Client: What is the target, and where does the binder sit on it?

Consultant: It is a plasmid stabilization protein from Planctomycetota, possibly a single domain of it. The site runs along a helical face and includes neighboring strand and loop residues.

Client: The target sequence is: MKVRLHNEAVVEAEEAARWYSKQQRGLGKEFTQELKRSLCSLRANPTRLPLLETAPRNVEVRRLLMARFPYKIIFEMIQNEVVVLAVAHGSRRPNYWLKRRSSTS

The starting design, a 90-residue minibinder, is: MITLDDFYEEAKEIAEEFDISEELLKREIELAKNVKDFSDEEIEEYKEEALEAAAEKIKEDDSIIDYIITRVVIYFLIDLLKELREALKQ

Predicted complex (target, then binder):
Amino acid sequence: MKVRLHNEAVVEAEEAARWYSKQQRGLGKEFTQELKRSLCSLRANPTRLPLLETAPRNVEVRRLLMARFPYKIIFEMIQNEVVVLAVAHGSRRPNYWLKRRSSTS
Amino acid sequence: MITLDDFYEEAKEIAEEFDISEELLKREIELAKNVKDFSDEEIEEYKEEALEAAAEKIKEDDSIIDYIITRVVIYFLIDLLKELREALKQ
């Protein structure tokens, strides 16, 4: 299945990887490896991933928990495409990405 | 503080791990040879050129994942150049 990322999700991924690099040499590379694995998993089998529990009613988004890092990838499926809305740290406010959905732009 | 040899080893490891193009790695190495003489603006120009080249490649290839990973790696390579520049100034 084709995967696309909202521009703000790309920025979040880049900022996270750079933040981990500042914490410890090599940690940003490890985050980037796990990000690649997670995005490849979305391409392969996105429908097996659970709906996001905190999403408002009538909003169908799913989430993937990244291995080893407290991040989740929040995405929706539109016309057989995966659209990544956020690469979100677990401490972020619920649903801060909501306005990134195509139905709200 | 990193040495020039430390820089070469790390840049090569990054390129191998993430399958970064030989052109990007060659450019990184070329900039490193004189990086202490480069301004922040010159390094920023290199970053923008590398990001633009990655964007052009996605138009020819349907791999958004490789594009995103390449963008992240470009920031690692830029930070590595800046780290080397600081080390050479001391």

How do they meet?

Consultant: Binder helix 4 lies across the site, with helix 1 alongside. All structures and binding effects here are computed, and none has been tested experimentally. Each variant edits the parent, meaning the best binder so far.

Client: Tighter or looser binding after I68V?

Consultant: Tighter, by prediction, so it becomes the parent. In helix 4, isoleucine touches target L5 and V10, while the shorter valine reaches only L5. Binder I69 gains contact with target L35, though binder E10 loses its salt bridge to target R25. Trimming the side chain may let the helix settle more comfortably.

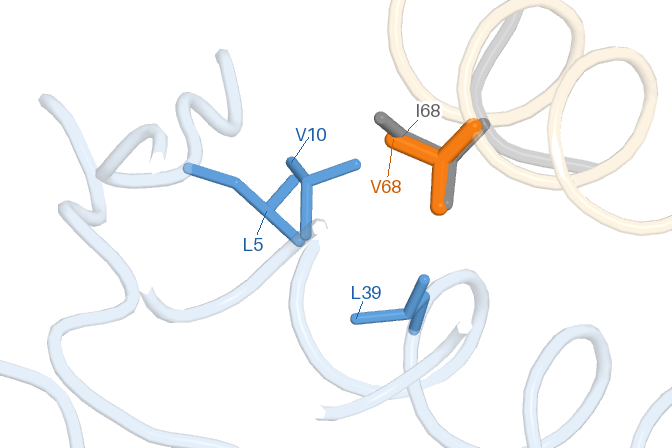
I68V beside target L5, V10 and L39, with the old side chain gray, the new one orange and target residues blue. These views use one predicted model apiece and draw its polar contacts as dashes; only those that persist from model to model count as bonds in the text.

Client: Does the variant with F18M and D79L bind more or less avidly than the parent?

Consultant: Far less avidly, in the model. Methionine in helix 1 keeps phenylalanine's contacts with target K29, T32 and Q33 and adds a backbone hydrogen bond to K36. Leucine in helix 4 gives up aspartate's salt bridge to target R18. That lost charge pair is a plausible cause, but this variant cannot separate the edits.

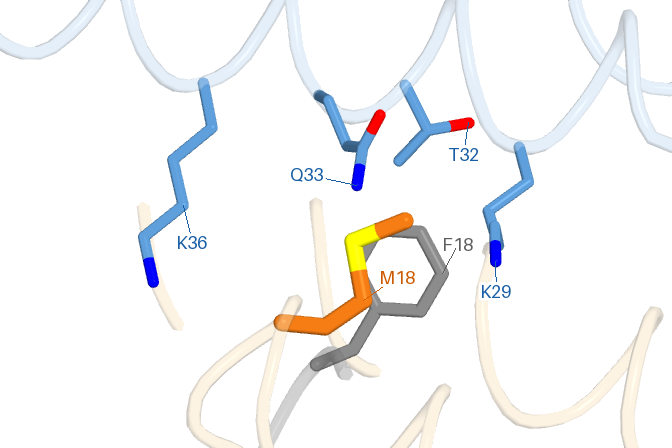
F18M with target K29, T32, Q33 and K36.

Client: Relative to the parent, is D61Q a tighter or a looser binder?

Consultant: A looser one, as predicted. This helix 3 position has no lasting hold on the target as either aspartate or glutamine. The edit removes a negative charge, but the contacts do not explain the decline.

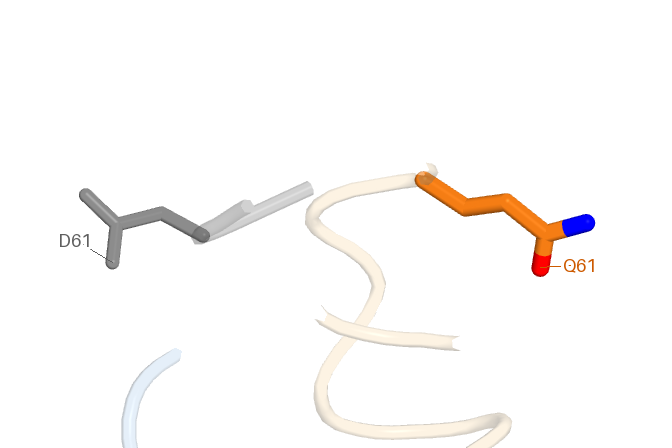
D61Q with the old binder overlaid on the new pose and no target residue near enough to draw.

Client: Tighter or looser after V68I with Y75K?

Consultant: Predicted looser. Isoleucine regains target V10. Further along helix 4, tyrosine lies against target E14 and R18, whereas lysine forms a salt bridge with E14 and leaves R18. Since V68I undoes a favorable edit, the lysine cannot be judged separately.

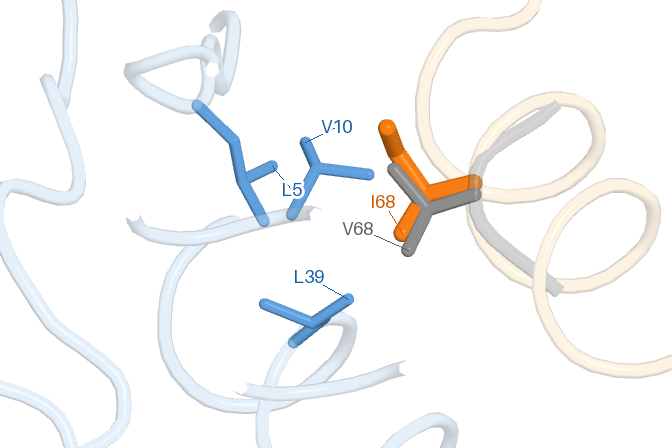
V68I with target L5, V10 and L39.

Client: Do E10K and D62V together make binding more or less avid?

Consultant: Less avid, computationally. The parent's E10, in helix 1, pairs with target K29, and its loop residue D62 grazes target R43. Neither replacement keeps a steady contact, and the pose moves, drawing binder E17 from target Q33 toward S21 and G26. Removing acids near basic target residues may be costly, though either edit could be responsible.

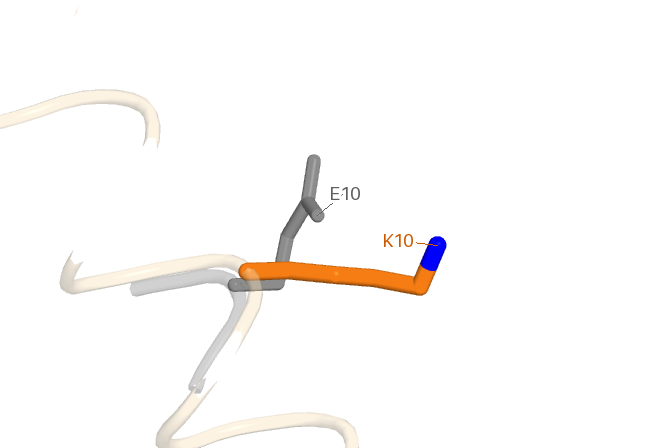
E10K with the old binder overlaid on the new pose and no target residue within drawing range.

Client: Is E10D a tighter or a looser binder than the parent?

Consultant: Tighter in the prediction, and it carries forward. Aspartate keeps the charge on a shorter side chain and switches partners from target K29 to R25. Binder D6 and E9 also form salt bridges with R25, while binder E83 lets go of it. This acidic cluster around the arginine probably accounts for the gain.

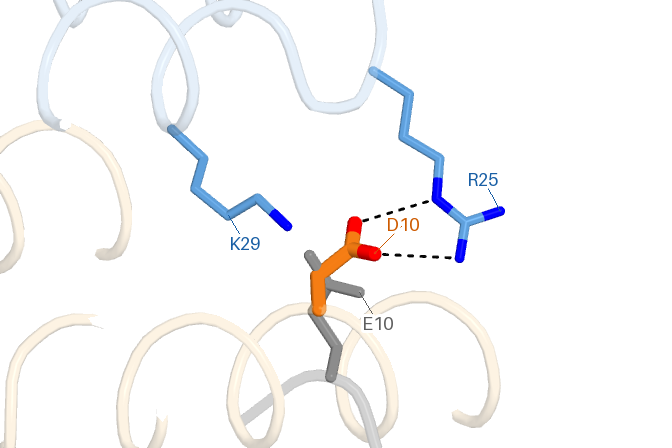
E10D with target R25 and K29.

Client: Tighter or looser after I65E plus F76Y?

Consultant: Much looser, by prediction. Both sit in helix 4. Isoleucine rests against target L39, C40 and R43; glutamate pairs with R43 but loses C40. Phenylalanine covers target A17, R18, S21 and G28, while tyrosine only brushes S21. Each edit adds polarity where a nonpolar side chain packs in the parent, so either may hurt.

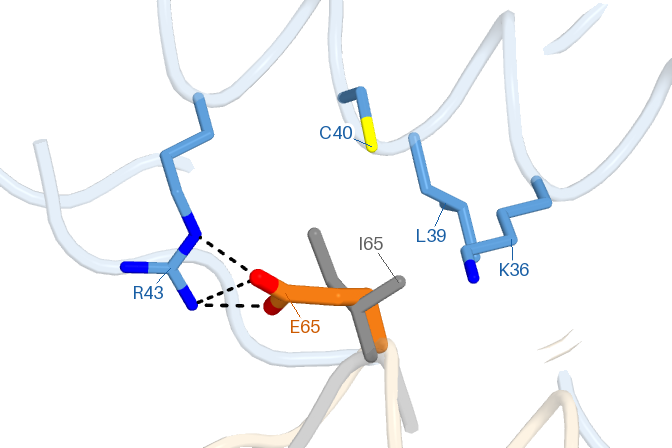
I65E with target K36, L39, C40 and R43.

Client: Does I2Y bind more or less avidly than the parent?

Consultant: Far less avidly, as modeled. Isoleucine in the binder's opening loop makes no regular target contact. Tyrosine just reaches target R25, and binder D6 and E9 lose their salt bridges to it. The bulky ring may disturb the cluster.

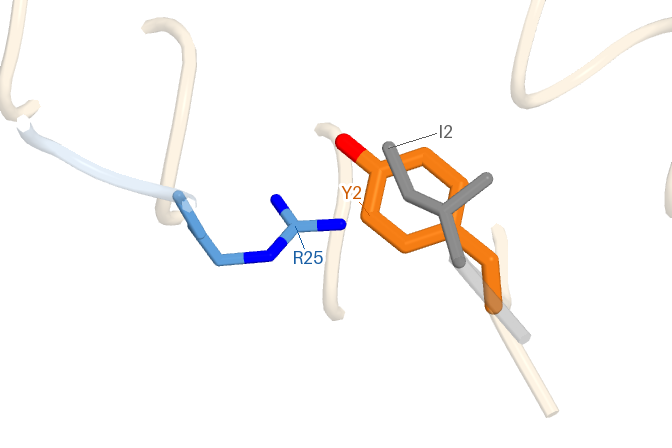
I2Y near target R25, with the old binder overlaid on the new pose.

Client: Is the D6K variant a tighter or a looser binder?

Consultant: Predicted to be much looser. Aspartate in helix 1 lies against target R25 and pairs with its charge; lysine finds no stable partner. Binder E9 also loses its bridge to R25, and the return of binder E83's bridge does not compensate. Repulsion between lysine and arginine is a likely reason.

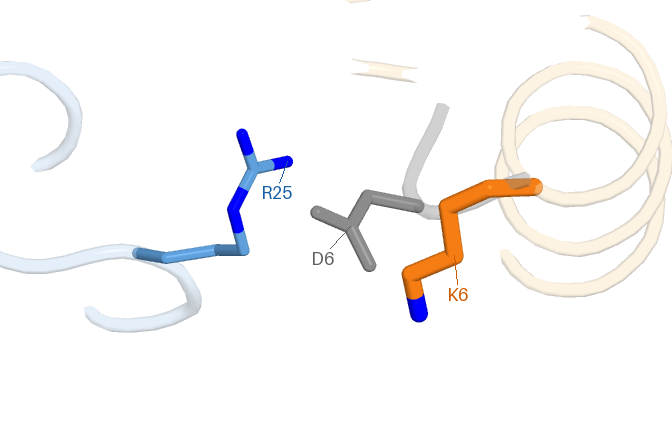
D6K with target R25.

Client: Tighter or looser after I65V?

Consultant: Far looser, in the model. Valine keeps target L39 and R43 but no longer reaches C40, suggesting that this spot needs isoleucine's extra carbon. Binder D6 and E9 also release target R25, so the effect extends beyond the edited site.

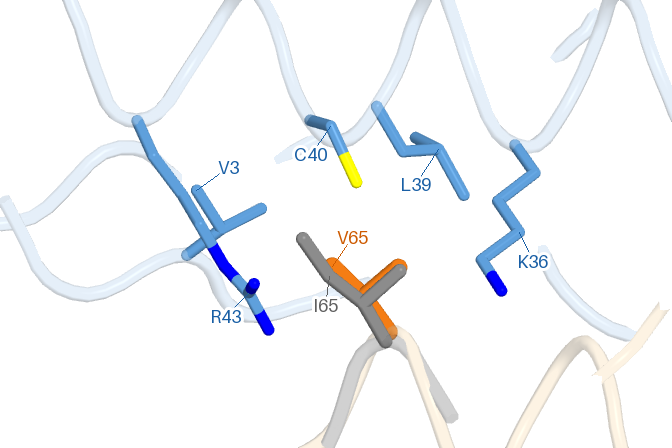
I65V with target V3, K36, L39, C40 and R43.

Client: With I69M and D79N, is binding more or less avid?

Consultant: Much less avid, by prediction. In helix 4, isoleucine touches target T32, L35 and K36, and methionine loses T32. The parent's D79 forms salt bridges with target R18 and K22, whereas neutral asparagine merely skims S21. Binder D6 and E9 again part from target R25. Neither edit can be singled out.

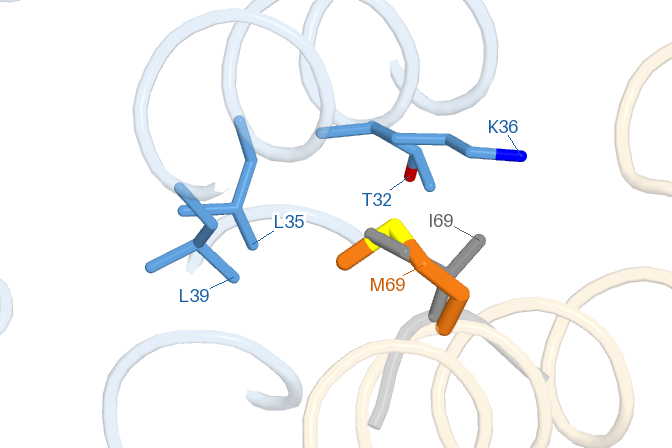
I69M with target T32, L35, K36 and L39.

Client: Is D79L alone a tighter or a looser binder than the parent?

Consultant: A far looser one, as computed. Leucine cannot pair with target R18 or K22 and hardly meets S21, and the hold on target R25 also suffers. This isolates position 79 and suggests that its negative charge matters, consistent with both earlier variants that remove it.

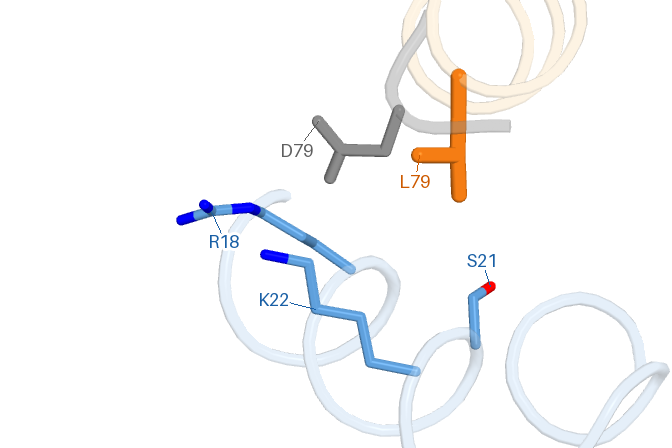
D79L with target R18, S21 and K22.

Client: Tighter or looser after I29L with F76I?

Consultant: Predicted tighter, so both edits enter the parent. Binder position 29, in helix 2, stays off the target with either residue. At 76, isoleucine keeps target A17 and G28 but drops the ring's contacts with R18 and S21, and binder D79 loses target K22. A compact side chain may suit that alanine and glycine surface, but leucine could instead help the binder's fold, so the credit is unresolved.

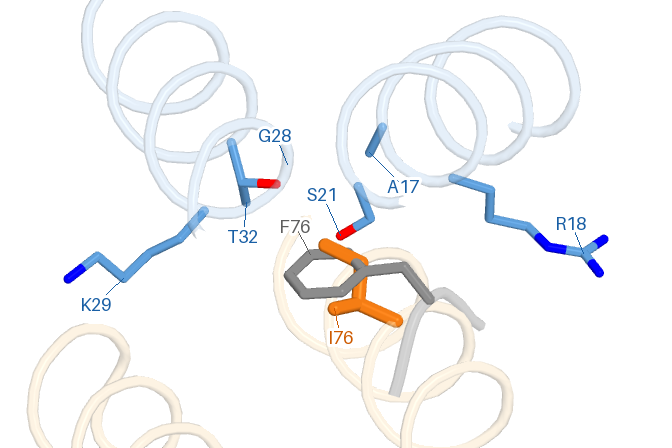
F76I with target A17, R18, S21, G28, K29 and T32.

Client: Does F18N bind more or less avidly than this parent?

Consultant: Less avidly, in the prediction. Phenylalanine rests on target K29, T32 and Q33, while asparagine makes only glancing contact with T32, Q33 and K36. The small polar group probably cannot replace the ring's broad packing surface.

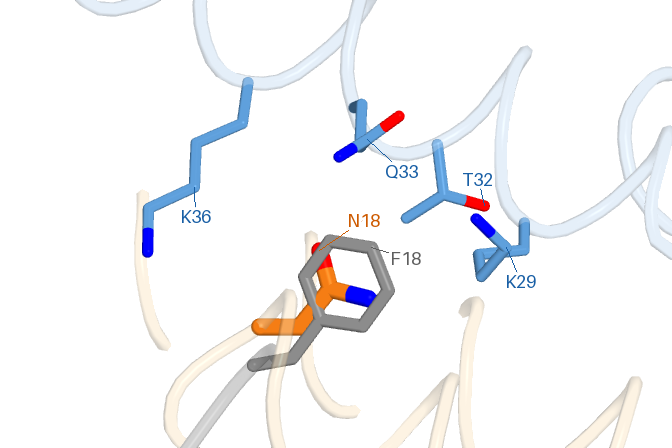
F18N with target K29, T32, Q33 and K36.

Client: Is I69R a tighter or a looser binder?

Consultant: Looser, as modeled. Arginine hydrogen-bonds to target T32 but gives up isoleucine's contacts with L35 and K36. The binder shifts, and its D6 and E9 lose target R25. A long positive side chain seems ill suited beside the target's leucine and lysine.

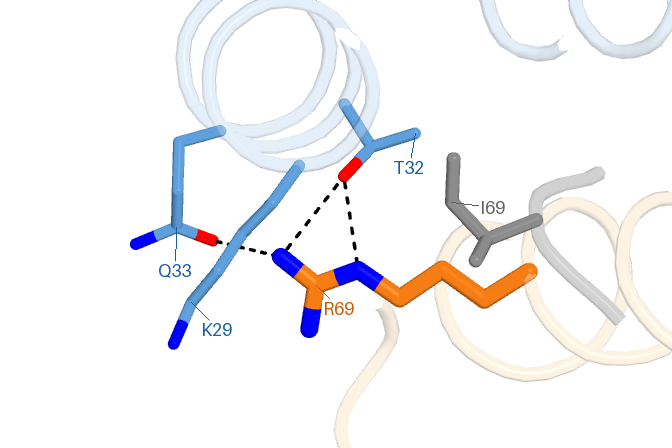
I69R with target K29, T32 and Q33, the old binder overlaid on the new pose.

Client: Tighter or looser after L4Y?

Consultant: Neither, really: predicted binding is about the same, and the parent stays. Neither leucine nor tyrosine at this helix 1 position engages the target steadily, which may explain the tolerance.

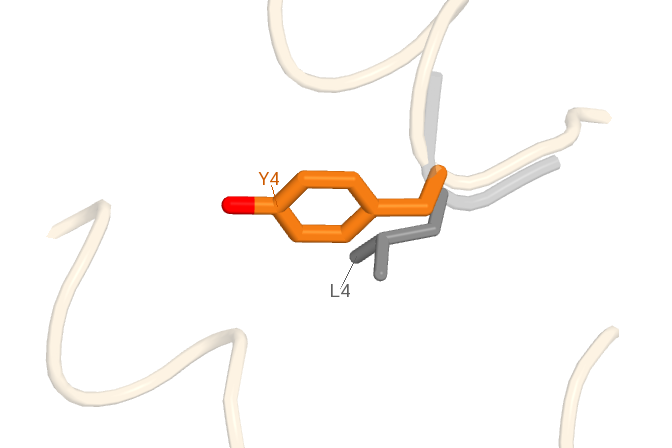
L4Y, with no target residue close enough to draw.

Client: Which design is best overall?

Consultant: The one carrying E10D, I29L, I68V and F76I. It is predicted to bind far better than the starting design, with a confidently modeled interface. Its sequence is: MITLDDFYEDAKEIAEEFDISEELLKRELELAKNVKDFSDEEIEEYKEEALEAAAEKIKEDDSIIDYVITRVVIYILIDLLKELREALKQ

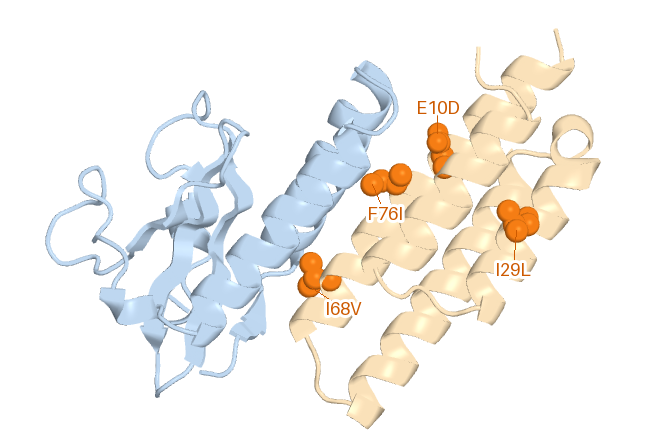
The final complex, with the target pale blue, the binder pale orange and side chains that differ from the start as orange spheres.

Client: What does this target want from a binder?

Consultant: The predictions favor a closely fitted nonpolar stripe on helix 4. Binder I65 meets target L39, C40 and R43; V68 meets L5; I69 meets T32, L35 and K36; and I76 meets A17 and G28. Size matters in both directions, with valine preferred at 68 and isoleucine at 65. From helix 1, binder F18 supplies a broad surface against target K29, T32 and Q33.

Around that stripe, they favor acids facing the target's basic residues: binder D6, E9 and D10 around R25, and binder D79 against R18. The best design also sets binder R71 and Y75 against target E14, though neither is varied alone.

They disfavor a positive charge at binder position 6 or 69, a small polar residue at 18, tyrosine at 2, glutamine at 61 and loss of the acid at 79. A new salt bridge or hydrogen bond is no assurance of improvement when existing packing is lost with it.